# An antibody Fv against a Jiella RelE/ParE family toxin

An aspartate stands out on one helix of this site, its charge set beside a stretch of nonpolar and aromatic side chains. The target was a type II toxin-antitoxin system RelE/ParE family toxin from Jiella, possibly a single domain of it. Every structure and outcome here was computed, and none was measured in a laboratory.

Target: MSRLHFTPAADRDLAAIYIYSYARFGQAQADRYVTEIVRRCEAVASGRLPSRDASRYRKGLRSHRTGSHIVFHLDSGRGELLVVRILHSRMRLDDHL

Starting binder: VH: QVQLQESGAEVMKPGASVKISCKATGYNDTDDDIEWMKQRPGGGLEYIGEIELDDGETYYNEKFKGKATFTADTSSNTAYMQLSSLTSEDSAVYYCARLDDDTFYWGQGTTLTVSS VL: DIELTQSPATLSVTPGDSVSLSCRASQSRGIFFHWYQQKSHEPPRLLIKYLFILQSGIPSRFSGSGSGTDFTLSINSVETEDFGMYFCGQGLGDPSTFGGGTKLEIK

Co-folded model of the target and the binder:
């Protein structure tokens, strides 16, 4: 779907989440978790799921939660979602945004 | 946008060595891994190995240990692959590709012909 | 290490046909599988990222599906520009791995 894009930083975040989840919880759980992250990104991009205002961190920034992670994104054009970061909810978000 | 420029085609004799370059231009804000792939005519892609441009750290597929040697010049953002003891089995197109995490940006390919 | 097995090796079709290309992995890497197209004398081009995310500039007749170890690239109503080689691949973990390819050719 051309409506969903990832920055290099977001790609790195997603890979790190998979590697960590694999080591901690095993393959089946890690597979399901990262798939759900991406599927929910797709749902937000298509308007099927709502997002929250995150402009306190950066102008125009929005977010949504999947599991223990918060996905931060921008509108990169009409109907297009640019995922900027995928950060653990217990991180100091100001330091990463 | 990152672009990869490889050195030109080579015709070599068996037993020789060749050094193929891959220059990265169009900087992004991430560290780059340069991966090397081999493709024989009509065949699939074989992973040879990779080198990190910023620190020169290398990884080799076991099949290519002793055949391929990677180096990098970080000041020019150029990776090199040397192939040694060439045989006709080394005749192929060699691609460098930039692995930006899990996404590949490909060079144009370098055709190597090894003939007696 | 991971092995990717593509089938069929060759798929001969008439423009307008709809086709599916298969890739099977020896073990999962989650969503970290991608589809590439390679036309004659060109480097591969990324078509689909993360199993199902269609890349910019790729026609909507292409789609990806699958999970675990079984993945499918579908092309609805093949056009003449679609003929070429198709590879599944992954770059997470060691070594990076590609399938042997499926050649899509005109019947």
């Amino acid at each position: 779907m051309s409506r969903l894009h990832f920055t290099p930083a977001a790609d790195r975040d997603l890979a790190a989440i998979y590697i960590y989840s694999y080591a901690r919880f095993g393959q089946a759980q890690a597979d399901r978790y990262v798939t759900e992250i991406v599927r929910r990104c797709e749902a937000v991009a298509s308007g099927r799921l709502p997002s929250r205002d995150a402009s306190r961190y950066r102008k125009g920034l929005r977010s949504h939660r999947t599991g223990s992670h918060i996905v931060f994104h921008l509108d990169s054009g009409r109907g297009e979602l640019l995922v900027v970061r995928i950060l653990h909810s217990r991180m100091r978000l100001d330091d990463h945004l | 946008q990152v672009q990869l420029q490889e050195s030109g085609a080579e015709v070599m004799k068996p037993g020789a060595s060749v050094k193929i370059s891959c220059k990265a231009t169009g900087y992004n804000d991430t560290d780059d891994d340069i991966e090397w792939m081999k493709q024989r005519p009509g065949g699939g892609l074989e992973y040879i190995g990779e080198i990190e441009l910023d620190d020169g750290e290398t990884y080799y597929n076991e099949k290519f240990k002793g055949k391929a040697t990677f180096t990098a010049d970080t000041s020019s953002n150029t990776a090199y692959m040397q192939l040694s003891s060439l045989t006709s089995e080394d005749s192929a197109v060699y691609y460098c590709a930039r692995l930006d995490d899990d996404t590949f940006y490909w060079g144009q390919g370098t055709t190597l012909t090894v003939s007696s | 290490d991971i092995e990717l097995t593509q089938s069929p090796a060759t798929l001969s079709v008439t423009p307008g046909d709809s086709v599916s290309l298969s890739c099977r992995a020896s073990q999962s890497r989650g969503i970290f599988f991608h589809w590439y197209q390679q036309k004659s004398h060109e480097p591969p081009r990324l078509l689909i990222k993360y199993l199902f995310i269609l890349q910019s500039g790729i026609p909507s007749r292409f789609s990806g599906s699958g999970s675990g170890t079984d993945f499918t690239l579908s092309i609805n109503s093949v056009e003449t520009e679609d003929f070429g080689m198709y590879f599944c691949g992954q770059g997470l973990g060691d070594p990076s791995t590609f399938g042997g390819g499926t050649k899509l050719e005109i019947k």

Residues are numbered sequentially along each chain, and those marked heavy or light belong to the binder.

1. Predicted affinity for light p.Gly30Met + light p.Phe52Ser: a decline from the running best, the starting design. Light Gly30 had made backbone hydrogen bonds with target Tyr18 and Asp31, whereas methionine merely rested against Asp31. Light Phe52 had covered target Val38, Arg39 and Glu42, but serine only grazed Glu42. Either loss could have been responsible.

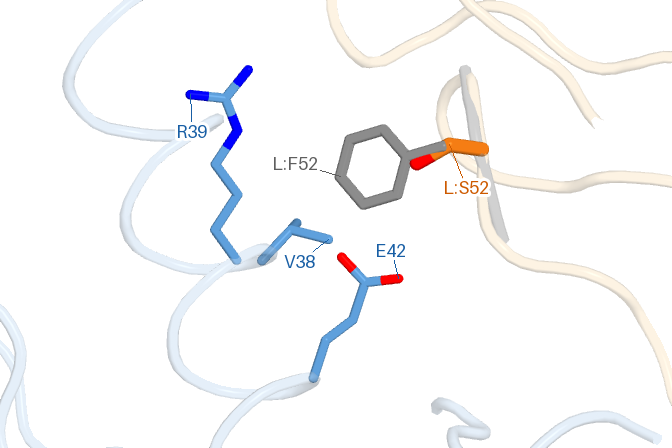
Light p.Phe52Ser beside target Val38, Arg39 and Glu42, with the old side chain gray, the new one orange and target residues blue. Only one of the repeated predictions is pictured each time, with dashes for its possible hydrogen bonds; the text counts only contacts that most of the models share.

2. Carrying light p.Phe32Ala + light p.Leu54Gln, the binder was predicted to bind far worse than the running best. No reliable pose emerged. Light Phe32 had lain against target Leu14, Ala15 and Tyr18, and light Leu54 against target Met1. Alanine was probably too small to cover that helical face, although the polar glutamine may have contributed.

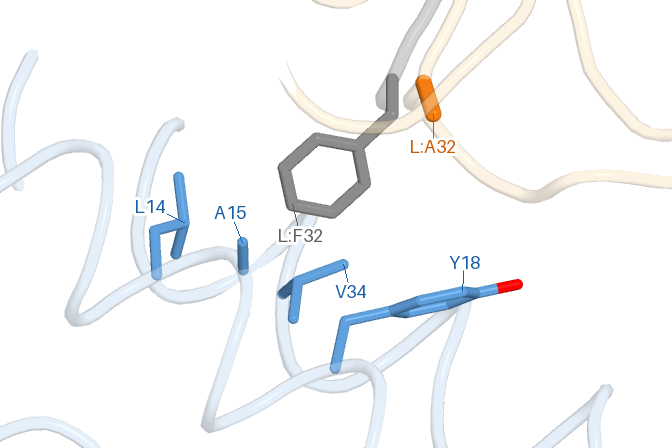
Light p.Phe32Ala, laid onto the earlier pose, with target Leu14, Ala15 and Tyr18.

3. By the model's reckoning, the light p.Arg29Val + light p.Ile53Glu variant was a much weaker binder than the running best. Its placement was uncertain. Light Arg29 had only brushed target Tyr18 and Asp31, while light Ile53 had nestled against target Leu4 and Val38. Putting a carboxylate among these nonpolar groups seemed the likelier cause.

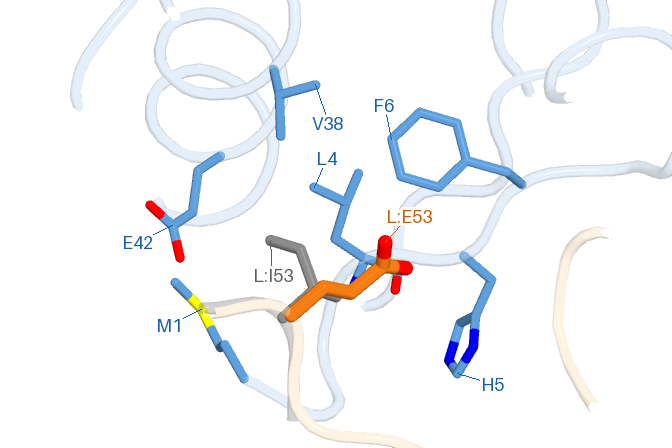
Light p.Ile53Glu, laid onto the earlier pose, near target Leu4, Phe6, Val38 and Glu42.

4. Light p.Tyr50Val + light p.Ser56Arg was worth a look, because it severely impaired predicted binding. The binder could not be placed with confidence. Light Tyr50 had served twice, contacting target Phe6 and Leu14 and hydrogen-bonding to target Asp11. Valine has neither its reach nor its hydroxyl. Light Ser56 had scarcely met target His5, so suspicion fell mainly on the lost tyrosine.

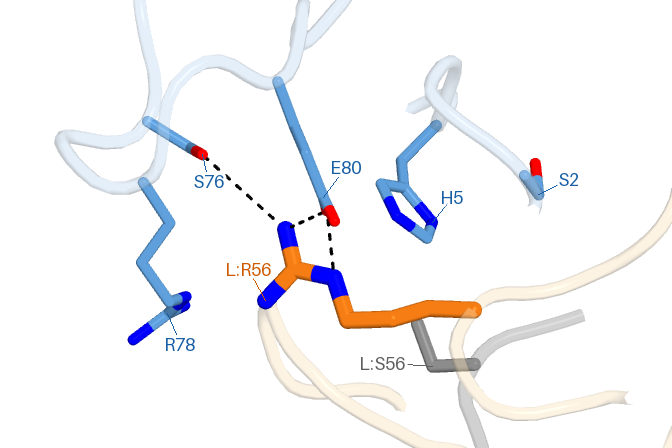
Light p.Ser56Arg near target Ser2, His5, Arg78 and Glu80.

5. Following heavy p.Asp101Gly + light p.Gly30Glu + light p.Gly93Asp, the target was expected to be bound far worse than by the running best. No dependable pose was found. Heavy Asp101 had touched target Asp11, and light Gly93 had lacked a steady partner. Light Glu30 put an acid where glycine had bonded to target Asp31, so repulsion was plausible, though the swaps could not be separated.

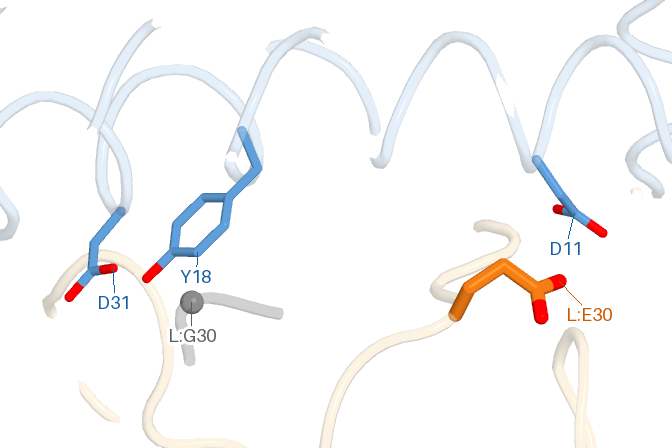
Light p.Gly30Glu, laid onto the earlier pose, with target Asp11, Tyr18 and Asp31.

6. With heavy p.Thr103Asp + light p.Phe52Ser, modelled binding dropped. Heavy position 103 had no steady contact before or after. Serine again gave up the ring's hold on target Val38, Arg39 and Glu42, and light Ser28 lost its hydrogen bond to target Asp31. A second decline with the same swap suggested that light position 52 needed bulk.

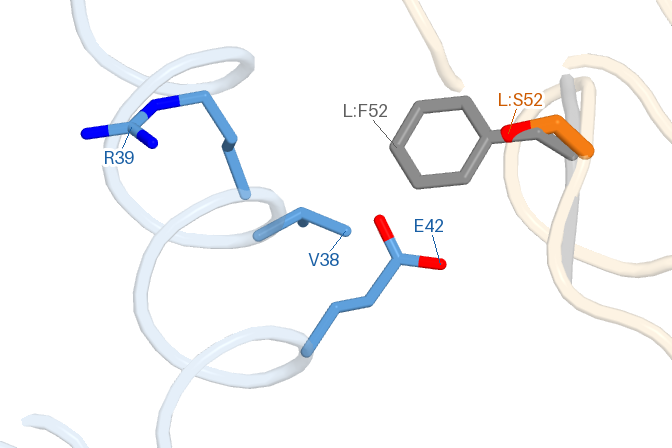
Light p.Phe52Ser with target Val38, Arg39 and Glu42.

7. Predicted affinity for heavy p.Asp31Trp + heavy p.Asp101Ser: an improvement over the running best. Heavy position 31 had no steady contact in either form. Heavy Asp101 had pressed against target Asp11, acid against acid, while serine only skimmed Pro8 and Asp11. Relief of that repulsion may have helped. Light Ile53 also reached target Phe6, although light Gly30 lost its bond to target Asp31. Both swaps were carried forward.

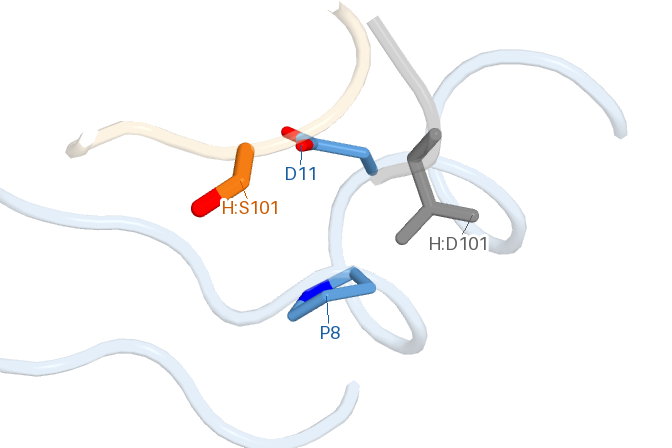
Heavy p.Asp101Ser near target Pro8 and Asp11, with the old binder laid onto the new pose.

8. Carrying light p.Ile31Thr + light p.Phe52Ser, the binder was predicted to bind much worse than the running best. Its pose could not be settled. Light Ile31 had contacted target Val34, Thr35 and Val38, and light Phe52 had covered Val38, Arg39 and Glu42. Two smaller, polar side chains probably stripped too much cover from one helix.

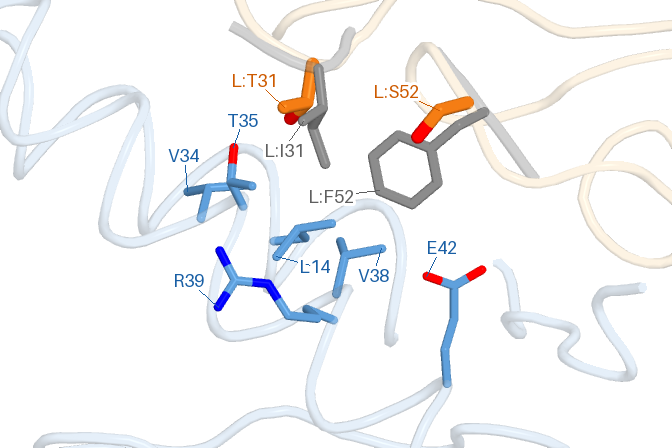
Light p.Ile31Thr + light p.Phe52Ser with target Val34, Thr35, Val38, Arg39 and Glu42.

9. By the model's reckoning, the light p.Tyr50Phe + light p.Leu54Trp + light p.Leu92Phe variant was a far weaker binder than the running best. The pose shifted. Light Phe50 kept target Leu14 but lost Phe6 and, lacking a hydroxyl, the bond to Asp11. Light Phe92 kept target Ala15 and Tyr18 but lost Ile19. Light Trp54 traded target Met1 for Arg3 and made backbone hydrogen bonds with Leu4 and His5, which apparently did not compensate.

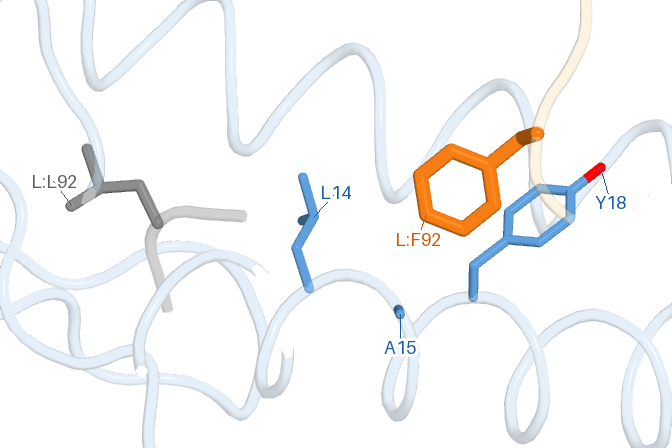
Light p.Leu92Phe with target Leu14, Ala15 and Tyr18, the old binder laid onto the new pose.

10. Heavy p.Asp33Tyr + heavy p.Thr103Gly merited a look, because it improved predicted binding. Neither original residue had held a steady contact. Heavy Tyr33 now lay on target Thr7 and Pro8, a good match since aromatic rings stack well on proline, while heavy Gly103 grazed target His5. The pose shifted, bringing heavy Trp31 onto target Leu74 and heavy Glu35 and Glu50 onto target Pro8. The wider heavy-chain footprint seemingly outweighed light-chain losses at target His5, Thr35 and Glu42. This design became the running best.

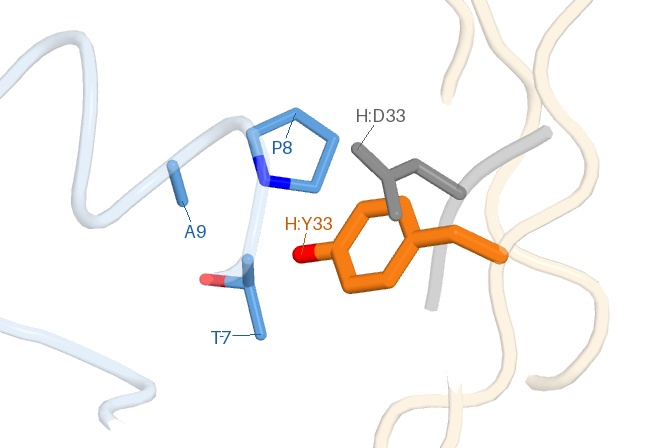
Heavy p.Asp33Tyr with target Thr7, Pro8 and Ala9, the old binder laid onto the new pose.

11. Following light p.Phe52Glu + light p.Ile53Glu, the target was expected to be bound much worse than by the running best. Light Phe52 had covered target Thr35, Val38 and Arg39, and light Ile53 had contacted target Leu4, Phe6, Val38 and Glu42. In a shifted pose, only a faint touch on Leu4 remained. A largely nonpolar patch bordered by an acid presumably suited neither glutamate.

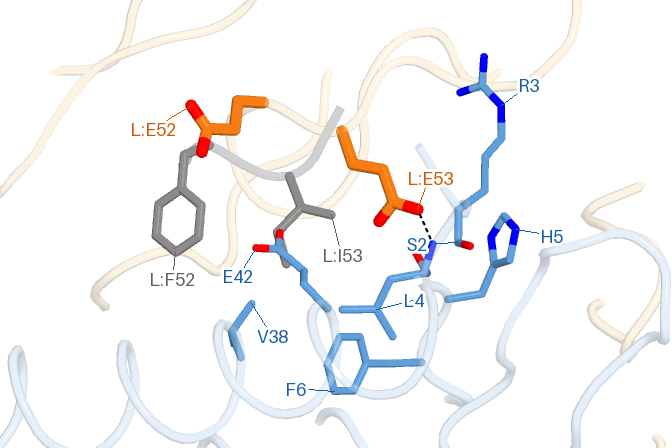
Light p.Phe52Glu + light p.Ile53Glu near target Leu4, Phe6, Val38 and Glu42.

12. With heavy p.Leu99Tyr + heavy p.Ser101Gly, modelled binding fell. Heavy Leu99 had fitted against target Thr7 and Leu82, and the larger tyrosine kept Leu82 but exchanged Thr7 for His5. Heavy Ser101 had made a backbone hydrogen bond with target Ser76, whereas glycine only brushed Glu80. A poorer fit or a looser loop could have explained the decline.

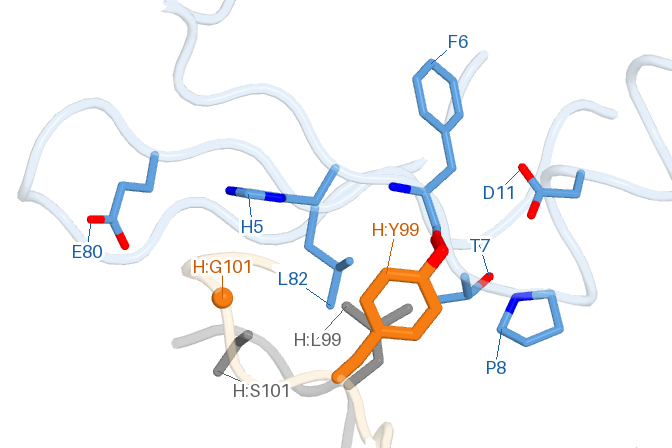
Heavy p.Leu99Tyr + heavy p.Ser101Gly near target His5, Thr7, Glu80 and Leu82.

13. Predicted affinity for heavy p.Trp31Leu + heavy p.Tyr33Phe + light p.Ser56Trp: a decline from the running best. Heavy Trp31 had spanned target Arg58, Leu74 and Val84, and leucine, probably too short, held none of them. Heavy Phe33 kept target Pro8 but lost Thr7. Light Trp56 rested on target Arg3 in place of serine's hydrogen bond to Glu80, and heavy Asp102 came close to the like-charged Glu80.

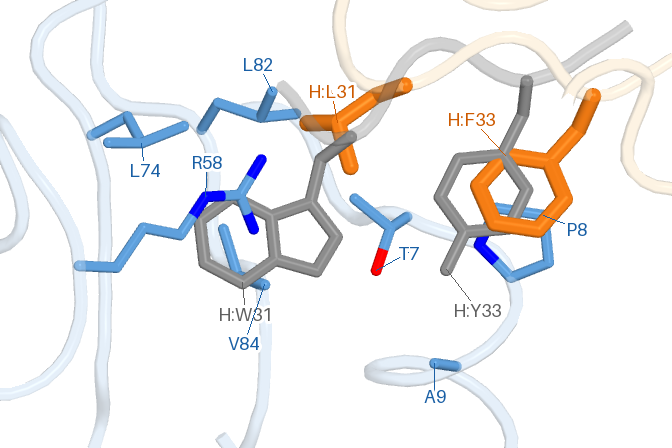
Heavy p.Trp31Leu + heavy p.Tyr33Phe near target Thr7, Pro8, Arg58, Leu74 and Val84.

14. Carrying heavy p.Asn28Ser + heavy p.Asp100Asn + light p.Phe33Val, the binder was predicted to bind better than the running best. The swapped residues' own contacts did not explain this, since heavy position 100 only grazed target Leu82 in both forms and the others had no steady partner. Nearby, heavy Thr30 gained a hydrogen bond to target Arg58, and heavy Asp102 a salt bridge to target Arg78. Light Ser56 exchanged its bond to target Glu80 for a main-chain bond with Ser2. The effect may have been indirect, and all three swaps were kept.

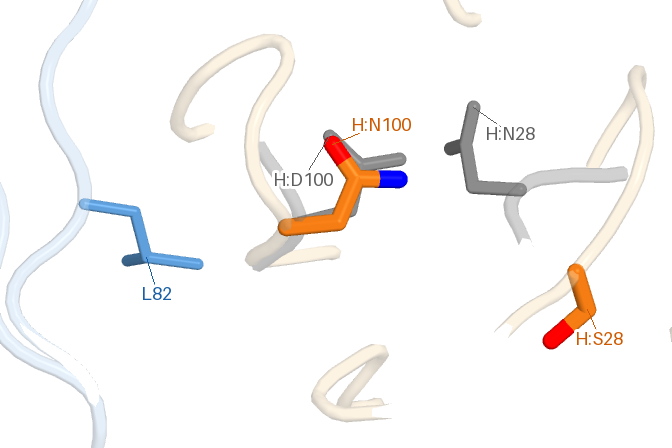
Heavy p.Asp100Asn + heavy p.Asn28Ser, drawn with target Leu82.

15. By the model's reckoning, the light p.Ile31Asp + light p.Phe52Ser + light p.Gly93Val variant was a much weaker binder than the running best. Light Asp31 hydrogen-bonded to target Thr35 but gave up isoleucine's contacts with Val34 and Val38. Light Ser52 left target Thr35, Val38 and Arg39, and light Val93 lost glycine's slight contact with target Ala15 and Ile19. Light Ile53 also slipped off target Leu4. The polar bond seemed a poor substitute for the nonpolar contacts.

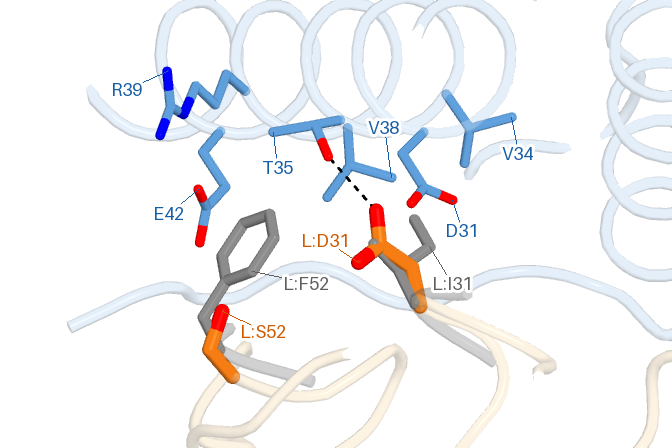
Light p.Ile31Asp + light p.Phe52Ser near target Val34, Thr35, Val38, Arg39 and Glu42.

The best overall was design 14, which combined its own swaps with those of designs 7 and 10. It had a confidently modelled interface and was predicted to bind far better than the start.

Final binder: VH: QVQLQESGAEVMKPGASVKISCKATGYSDTWDYIEWMKQRPGGGLEYIGEIELDDGETYYNEKFKGKATFTADTSSNTAYMQLSSLTSEDSAVYYCARLNSDGFYWGQGTTLTVSS VL: DIELTQSPATLSVTPGDSVSLSCRASQSRGIFVHWYQQKSHEPPRLLIKYLFILQSGIPSRFSGSGSGTDFTLSINSVETEDFGMYFCGQGLGDPSTFGGGTKLEIK

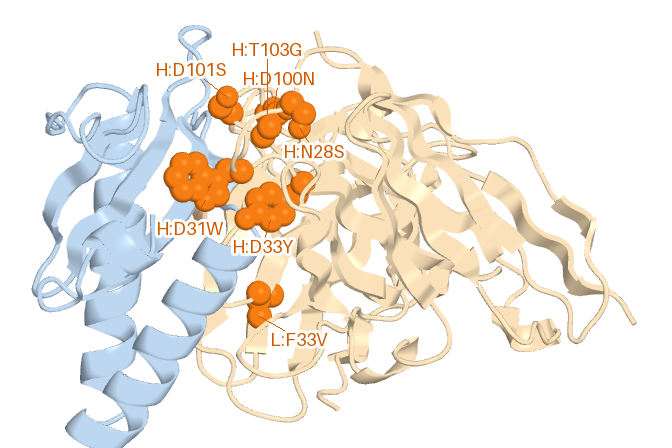
The final complex, with the target pale blue, the binder pale orange and side chains differing from the start as orange spheres.

The predictions favored a nonpolar light-chain core. Light Ile31, Phe52 and Ile53 converged on target Val38, while light Phe32 and Leu92 covered target Ala15 and Tyr18. Target Asp11 was met by a salt bridge from light Lys49 and by the hydroxyl of light Tyr50, whose ring lay on target Phe6 and Leu14. On the heavy chain, they favored a large aromatic at 31 for the patch around target Leu74 and Val84, tyrosine at 33 over target Pro8, leucine at 99 against target Leu82, and a small neutral serine at 101.

Acids were accommodated opposite arginines, with heavy Glu50 at target Arg12 and heavy Asp102 at target Arg78, yet every improvement removed a heavy-chain aspartate elsewhere. The predictions argued against acids facing target Asp11 or Asp31, against replacing light Gly30 with a long side chain, and against small or polar substitutes in the light-chain core. Because swaps were always made together, these preferences remained inferences.